Tuning a nanobody against an IS200-like transposase domain

The nanobody covers a largely helical patch on its target, a transposase IS200-like domain-containing protein from the PVC group. Two helical stretches present aromatic and aliphatic side chains among polar ones, and arginines on nearby loops add positive charge.

Target sequence: MNRETLPQRKKLPHEIPPWVQLGTRHFITINCEKRDADILCREPTATALLESATFYEQIGRWYMWLMMIMPDHLHFIATFDLQRGVRPIVRAWKSYQAAKLSINWQSDFFEHRLRNDKEYEEKTHYVRMNPVRKGLVQTTEEWPFVMDRIRMIEQT

Starting nanobody: DVQLVESGGGLVQAGGSLRVSCAASGRTLSNYDMGWFRQAPGKEREFVAAISWSGGSTYYADSVKGRFTISRDSAKNTVYLQMNSLKPEDTAVYYCAAWSDDPDEEGSDTLGINYWGQGTQVTVSS

The two are predicted to dock like this:
């Protein structure tokens, strides 16, 4: 309930599409096969992952609320194109990144539908704080491997 | 071996209209989504529009919504971009692109685009 009308109407160059407003949010975690190593937070890998995520949004595969890239995994919260489905979209995206960036992902991934605004807020906080909680930075603003829609909306 | 060839670029006055086309040769791209990117001098290439392989879904950058329309003719293996109400800031080289949802397709770049055209110049004079 807290979020029905927030934070989407701050300014006008970018609007949230109607299909996103009617859709549900999903929390996704994708792990590298090798843990405890820096696979993803390296250039050009981190930049390429974020650019690919932007492209998937541009072509309507998902609408990205938050993507956080950690050294050996990533989390994201997105609303998905329901005709294609969550799992086929994520599998295709993983496969492209594995092929082009030589990333060895675990074969499956975690997916959880966020049922209400409270779950969304809790997961958003959890994801934003990950680099701080892991001791990689002191503040969330210091972590560059992130795409955060809500912070972008709030700043305008 | 697939080749994307754009055509229909040119000079047009602001407020005018232009249609660019992209034909695929080599083999049919019936399972490929297609779209348009553009690059103005000194700027990064940016997304313009996309259409699904079935033609049922279309997508547009905010800067062109309401002015540009993407369409495709699967029988001719061709995608079109109708550009209306053109502005000087629409001046760019327009590139056709094609991509597949099939994760087994190779040759994609990090965006997942399998084929790029060579581009066609669109110039909008004020």
């Amino acid at each position: 309930m807290n979020r029905e009308t927030l934070p989407q109407r701050k300014k006008l160059p970018h609007e949230i599409p109607p299909w996103v407003q009617l859709g549900t949010r999903h929390f996704i975690t994708i792990n590298c096969e090798k843990r405890d190593a820096d696979i993803l937070c390296r250039e050009p890998t981190a930049t390429a992952l974020l650019e690919s995520a932007t492209f998937y949004e541009q072509i309507g595969r998902w609408y990205m609320w938050l993507m956080m890239i950690m050294p050996d995994h990533l989390h994201f919260i997105a609303t998905f194109d329901l005709q294609r489905g969550v799992r086929p979209i994520v599998r295709a995206w993983k496969s492209y990144q594995a092929a082009k960036l030589s990333i060895n992902w675990q074969s499956d991934f975690f997916e959880h539908r966020l049922r209400n605004d409270k779950e969304y807020e809790e997961k958003t906080h959890y994801v934003r704080m990950n680099p701080v909680r892991k001791g990689l930075v002191q503040t969330t603003e210091e972590w560059p491997f992130v795409m955060d829609r809500i912070r972008m909306i709030e700043q305008t | 071996d697939v080749q994307l060839v754009e055509s229909g670029g040119g000079l047009v006055q602001a407020g005018g209209s232009l249609r660019v086309s992209c034909a695929a040769s080599g083999r049919t791209l019936s399972n490929y989504d297609m779209g348009w990117f553009r690059q103005a001098p000194g700027k990064e290439r940016e997304f313009v529009a996309a259409i699904s392989w079935s033609g049922g879904s279309t997508y547009y950058a905010d800067s062109v919504k309401g002015r540009f329309t993407i369409s495709r003719d699967s029988a001719k293996n061709t995608v079109y971009l109708q550009m209306n109400s053109l502005k000087p800031e629409d001046t760019a080289v327009y590139y056709c692109a094609a991509w597949s949802d099939d994760p087994d397709e190779e040759g994609s770049d990090t965006l997942g685009i399998n084929y790029w055209g060579q581009g066609t110049q669109v110039t909008v004079s004020s």

Residues are numbered sequentially along each chain, not by an antibody convention. The binder meets the target through its three variable loops (CDR1, CDR2 and especially CDR3) and part of its framework. All structures and binding effects here come from evaluating computer models, not from measurement. Each design is made from, and compared with, the best so far, called the working design.

Design 1. A50→M/D109→Y enlarges two binder residues: A50 in CDR2, which grazes target I59, and D109 in CDR3, which just reaches target K100. The pair is predicted to diminish binding greatly and is dropped. The variant cannot be placed reliably on the target, so its contacts are unknown. Crowding is plausible, but either mutation could be responsible.

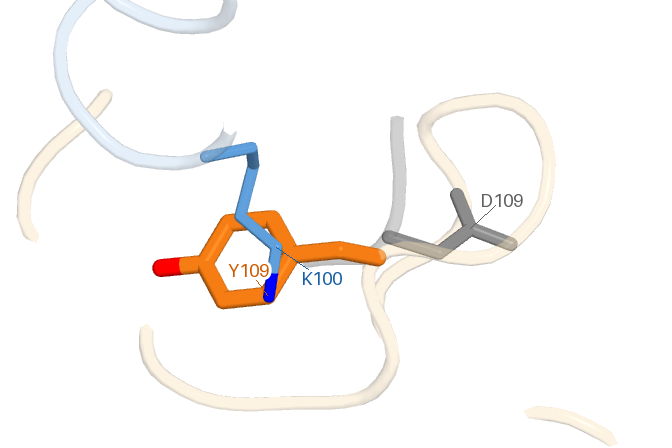
Binder D109→Y is overlaid on the earlier pose near target K100, with the old side chain gray, the new one orange and the target residue blue. Throughout, dashed lines are the polar contacts of just the one model drawn; only those that persist from model to model count as bonds in the text.

Design 2. L111→F puts an aromatic ring in place of a CDR3 leucine that rests against target E51 and F55. The calculation disfavors it. No dependable binding geometry emerges, though a broad, rigid ring may fit poorly in the space that leucine fills.

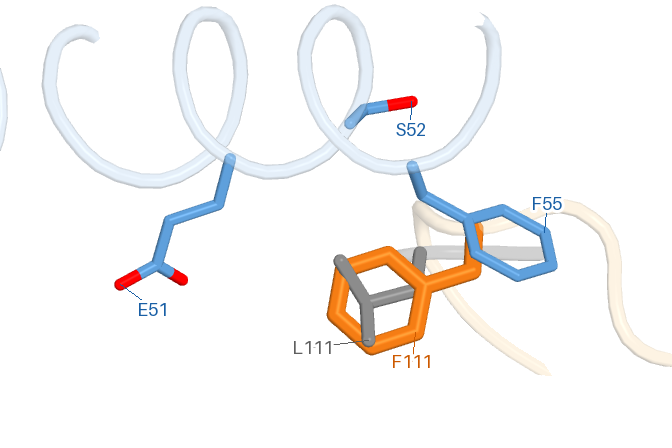
Binder L111→F is shown with target E51, S52 and F55.

Design 3. L111→I keeps the size and hydrophobicity of the binder side chain beside target E51 and F55, but moves its branch toward the backbone. This is expected to be a weaker binder. Its contacts are uncertain, but a loss between isomers suggests that shape matters here.

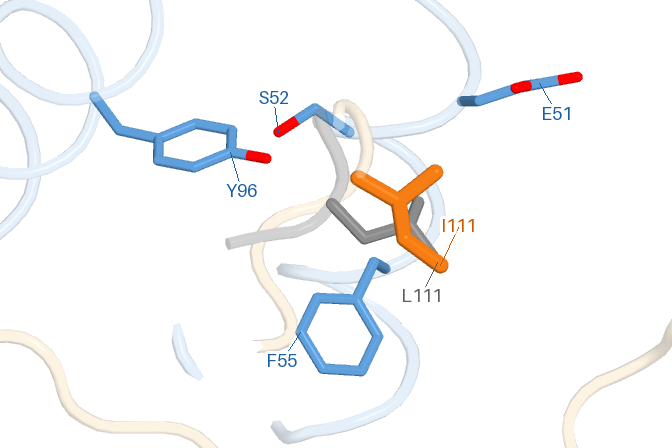
Binder L111→I is shown among target E51, S52, F55 and Y96.

Design 4. Y59→M/L111→M introduces two flexible methionines. Binder Y59, in CDR2, lies against target I59 and G60, while L111 meets target E51 and F55. The combination is strongly disfavored by the calculation, and no trustworthy complex results. Flexible chains may replace these shaped contacts poorly, although the two effects cannot be separated.

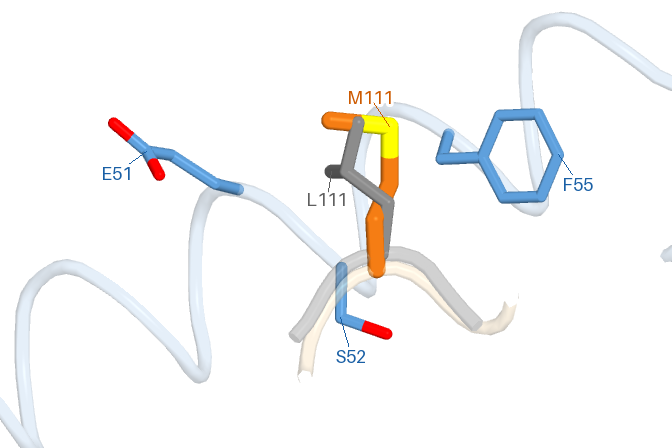
Binder L111→M appears beside target E51, S52 and F55.

Design 5. Y59→R/L111→W places a positive charge where the binder touches target I59 and G60, and a double ring where it touches target E51 and F55. Predicted binding is greatly diminished, and the new contacts are unresolved. Arginine might be repelled by the target's loop arginines, or tryptophan might be too bulky.

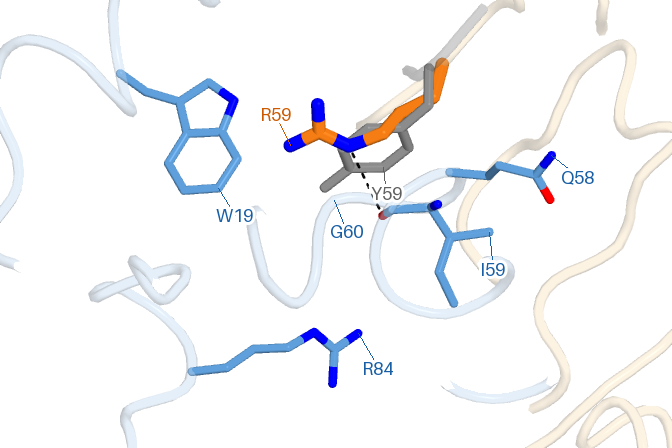
Binder Y59→R is shown with target W19, Q58, I59, G60 and R84.

Design 6. L111→I/I113→M alters two CDR3 residues that both lean on target F55, with L111 also meeting target E51. A much weaker binder is expected, with no credible placement. Because L111→I alone costs less, I113→M probably adds a penalty, perhaps by further disturbing the fit around that target ring.

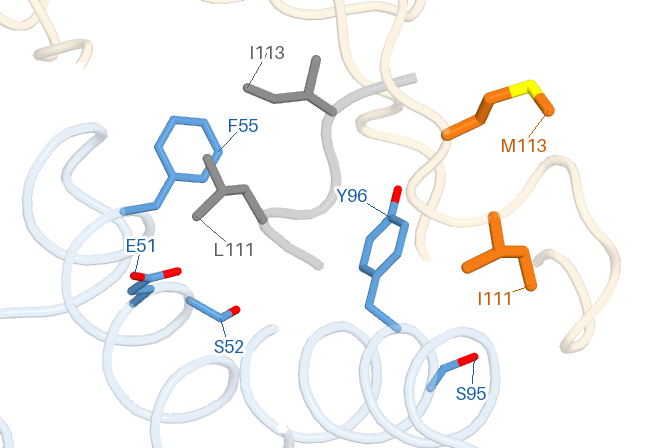
Binder L111→I/I113→M is overlaid on the earlier pose near target E51, S52, F55, S95 and Y96.

Design 7. D109→W/G112→F adds aromatic bulk to CDR3, where D109 brushes target K100 and G112 brushes target Y96. The calculation disfavors the pair and leaves its orientation uncertain. A light contact need not mean spare room, and replacing glycine can also restrict how a loop bends.

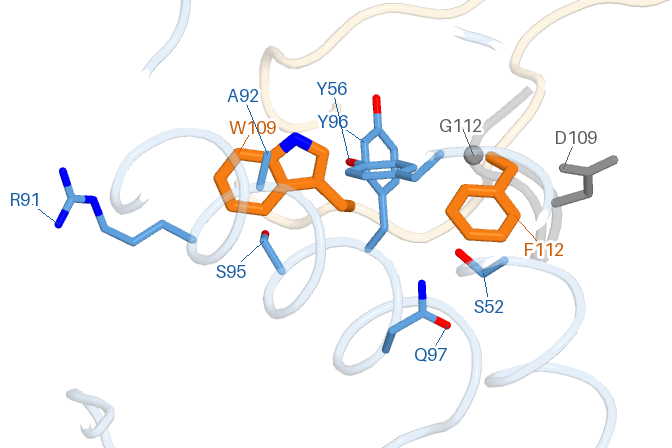
Binder D109→W/G112→F is overlaid on the earlier pose, with target residues including S52, Y56, S95 and Y96.

Design 8. L111→S exchanges the binder leucine against target E51 and F55 for a small polar residue. This is predicted to diminish binding sharply, so the starting nanobody remains the working design. There is no reliable structure to inspect, but serine presumably gives up the hydrophobic cover that leucine provides for target F55.

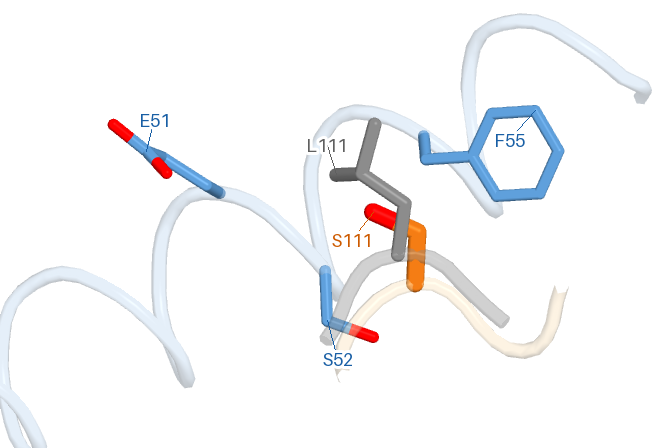
Binder L111→S is drawn next to target E51, S52 and F55.

Design 9. Y59→S/G107→A removes the CDR2 ring lying on target I59 and G60, and adds a methyl group to a CDR3 glycine that skims target K100. The pair is predicted to boost binding and becomes the working design. Binder S59 hydrogen-bonds to the backbone of target Q58. Binder A107 settles against target Y96 and makes a backbone hydrogen bond to target K100. Nearby, binder T110 trades contact with target A48 for target Q97. The gain could come from either site or both.

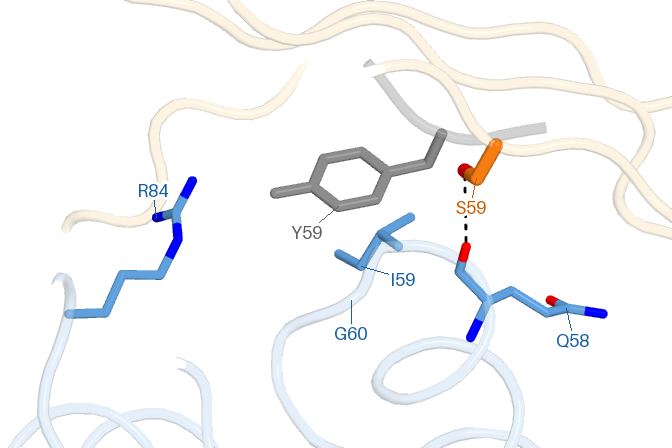
Binder Y59→S is shown with target Q58, I59, G60 and R84.

Design 10. D33→E lengthens a CDR1 acid that forms a salt bridge with target R84 in the working design. The result is expected to be a weaker binder and is set aside. Its contacts cannot be assigned. Since the charge is unchanged, the extra methylene may push the carboxylate out of position.

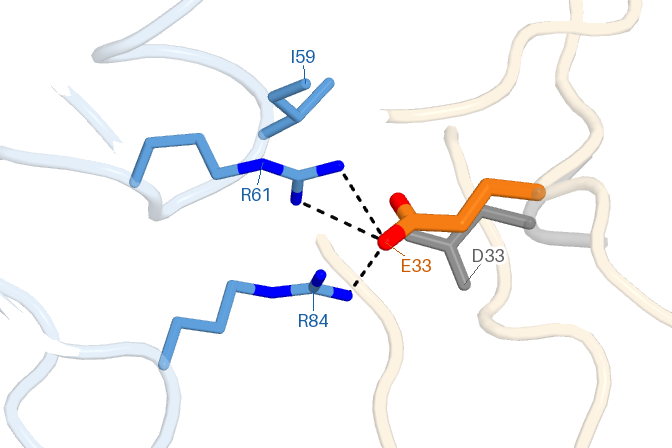
Binder D33→E appears with target I59, R61 and R84.

Design 11. E105→D shortens a CDR3 acid that has only marginal contact with target Y96. The calculation strongly disfavors it and finds no convincing arrangement. The contacts do not explain so large an effect, although a change in the loop's own shape is possible.

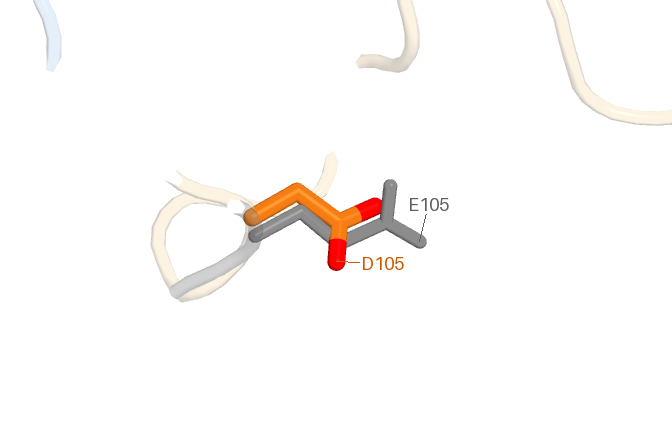
Binder E105→D is overlaid on the earlier pose, with no target residue close enough to draw.

Design 12. D101→S removes the CDR3 carboxylate that pairs with both target R61 and R84. This is expected to be a far weaker binder and is not kept. The variant's placement is unclear, but neutral serine cannot form either salt bridge, which likely accounts for the loss.

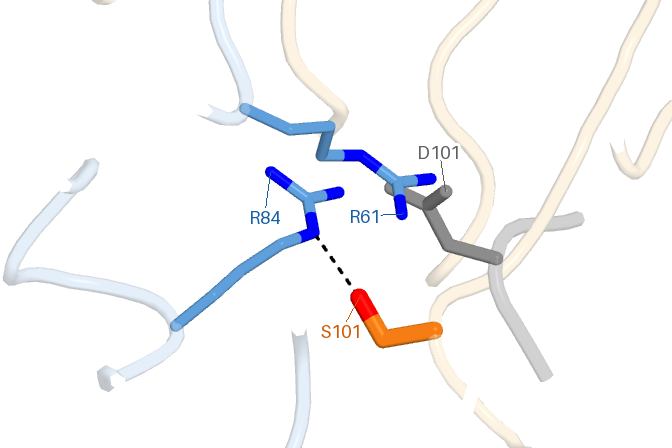
Binder D101→S is shown beside target R61 and R84.

Design 13. T110→N replaces a CDR3 threonine that sits against target Q97, K100 and L101 and makes backbone hydrogen bonds to target S52 and Q97. The calculation favors the mutation, and it joins the working design. Binder N110 keeps those backbone bonds and the contacts with target K100 and L101, while adding hydrogen bonds to target Q97 and the backbone of target A48. An amide can both donate and accept such bonds, which probably outweighs binder L111 losing a contact with target S52.

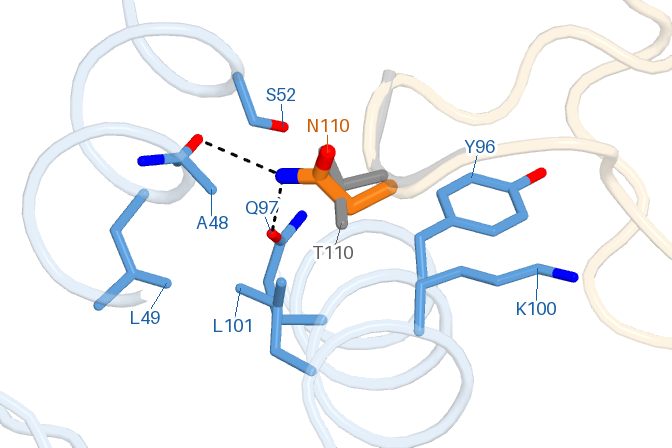
Binder T110→N is shown among target A48, L49, S52, Y96, Q97, K100 and L101.

Design 14. S59→Y/A107→S returns tyrosine to CDR2, where serine bonds to the backbone of target Q58, and adds a hydroxyl to the CDR3 alanine that touches target Y96 and bonds to target K100. The pair is predicted to boost binding greatly and is carried forward. Binder Y59 again covers target I59 and G60, and binder S107 keeps the backbone bond to target K100 without resting on Y96. Binder L111 also regains target S52. The restored ring may help, which would suggest that design 9 gains despite losing it, but neither mutation is tested alone.

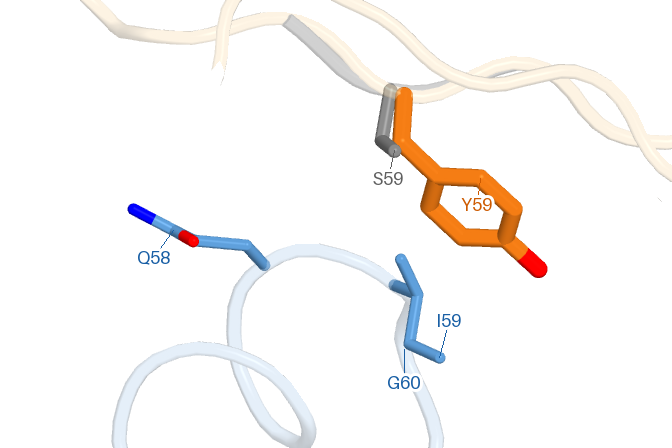
Binder S59→Y is drawn with target Q58, I59 and G60.

Design 15. L111→G/G112→S strips away the CDR3 side chain against target S52 and F55, and enlarges the neighboring glycine, which lightly meets target Y96. A much weaker binder is expected, so the working design stands. No reliable complex is obtained. Lost hydrophobic contact and altered loop flexibility are both plausible causes.

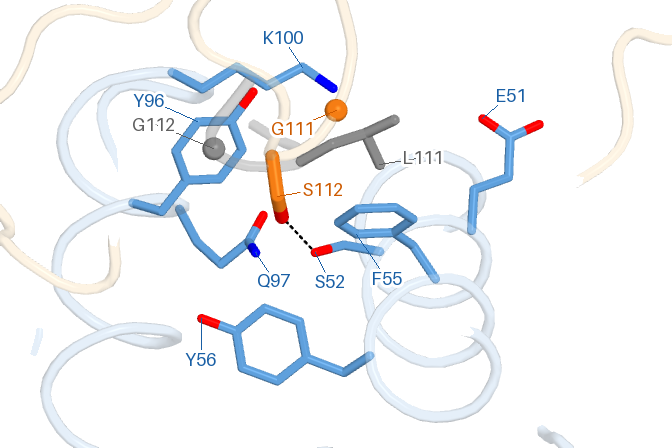
Binder L111→G/G112→S is shown with target residues including S52, F55 and Y96.

The best overall is design 14, which differs from the start by G107→S/T110→N and is expected to be a much stronger binder. Its interface is modelled with confidence, although binder E44 sits near the like-charged target E51.

Final nanobody: DVQLVESGGGLVQAGGSLRVSCAASGRTLSNYDMGWFRQAPGKEREFVAAISWSGGSTYYADSVKGRFTISRDSAKNTVYLQMNSLKPEDTAVYYCAAWSDDPDEESSDNLGINYWGQGTQVTVSS

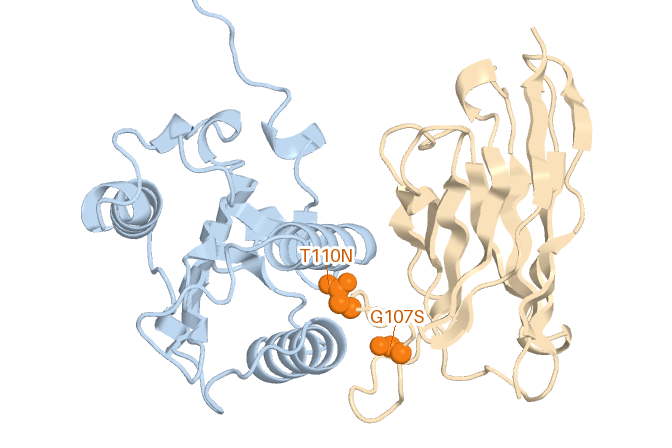
The final complex has the target in pale blue and the binder in pale orange, with the G107→S/T110→N side chains as orange spheres.

Against this target, the predictions favor a closely fitted hydrophobic cluster. Binder F37, F47, W99, L111 and I113 surround target F55, while binder F47, W99 and Y59 cover target I59. Leucine is preferred at binder position 111, where every design with a replacement fares worse. Tyrosine at 59 belongs to the best combination, though its own contribution is not isolated.

Around that cluster, they favor short acids at binder 33 and 101, facing target R61 and R84, and asparagine at 110 to link target A48 and Q97. A small residue at binder 107 with a backbone bond to target K100 accompanies the gains. They argue against reshaping binder L111, neutralizing D101, changing the length of D33 or E105, or adding pairs of bulky side chains where the binder only grazes the target.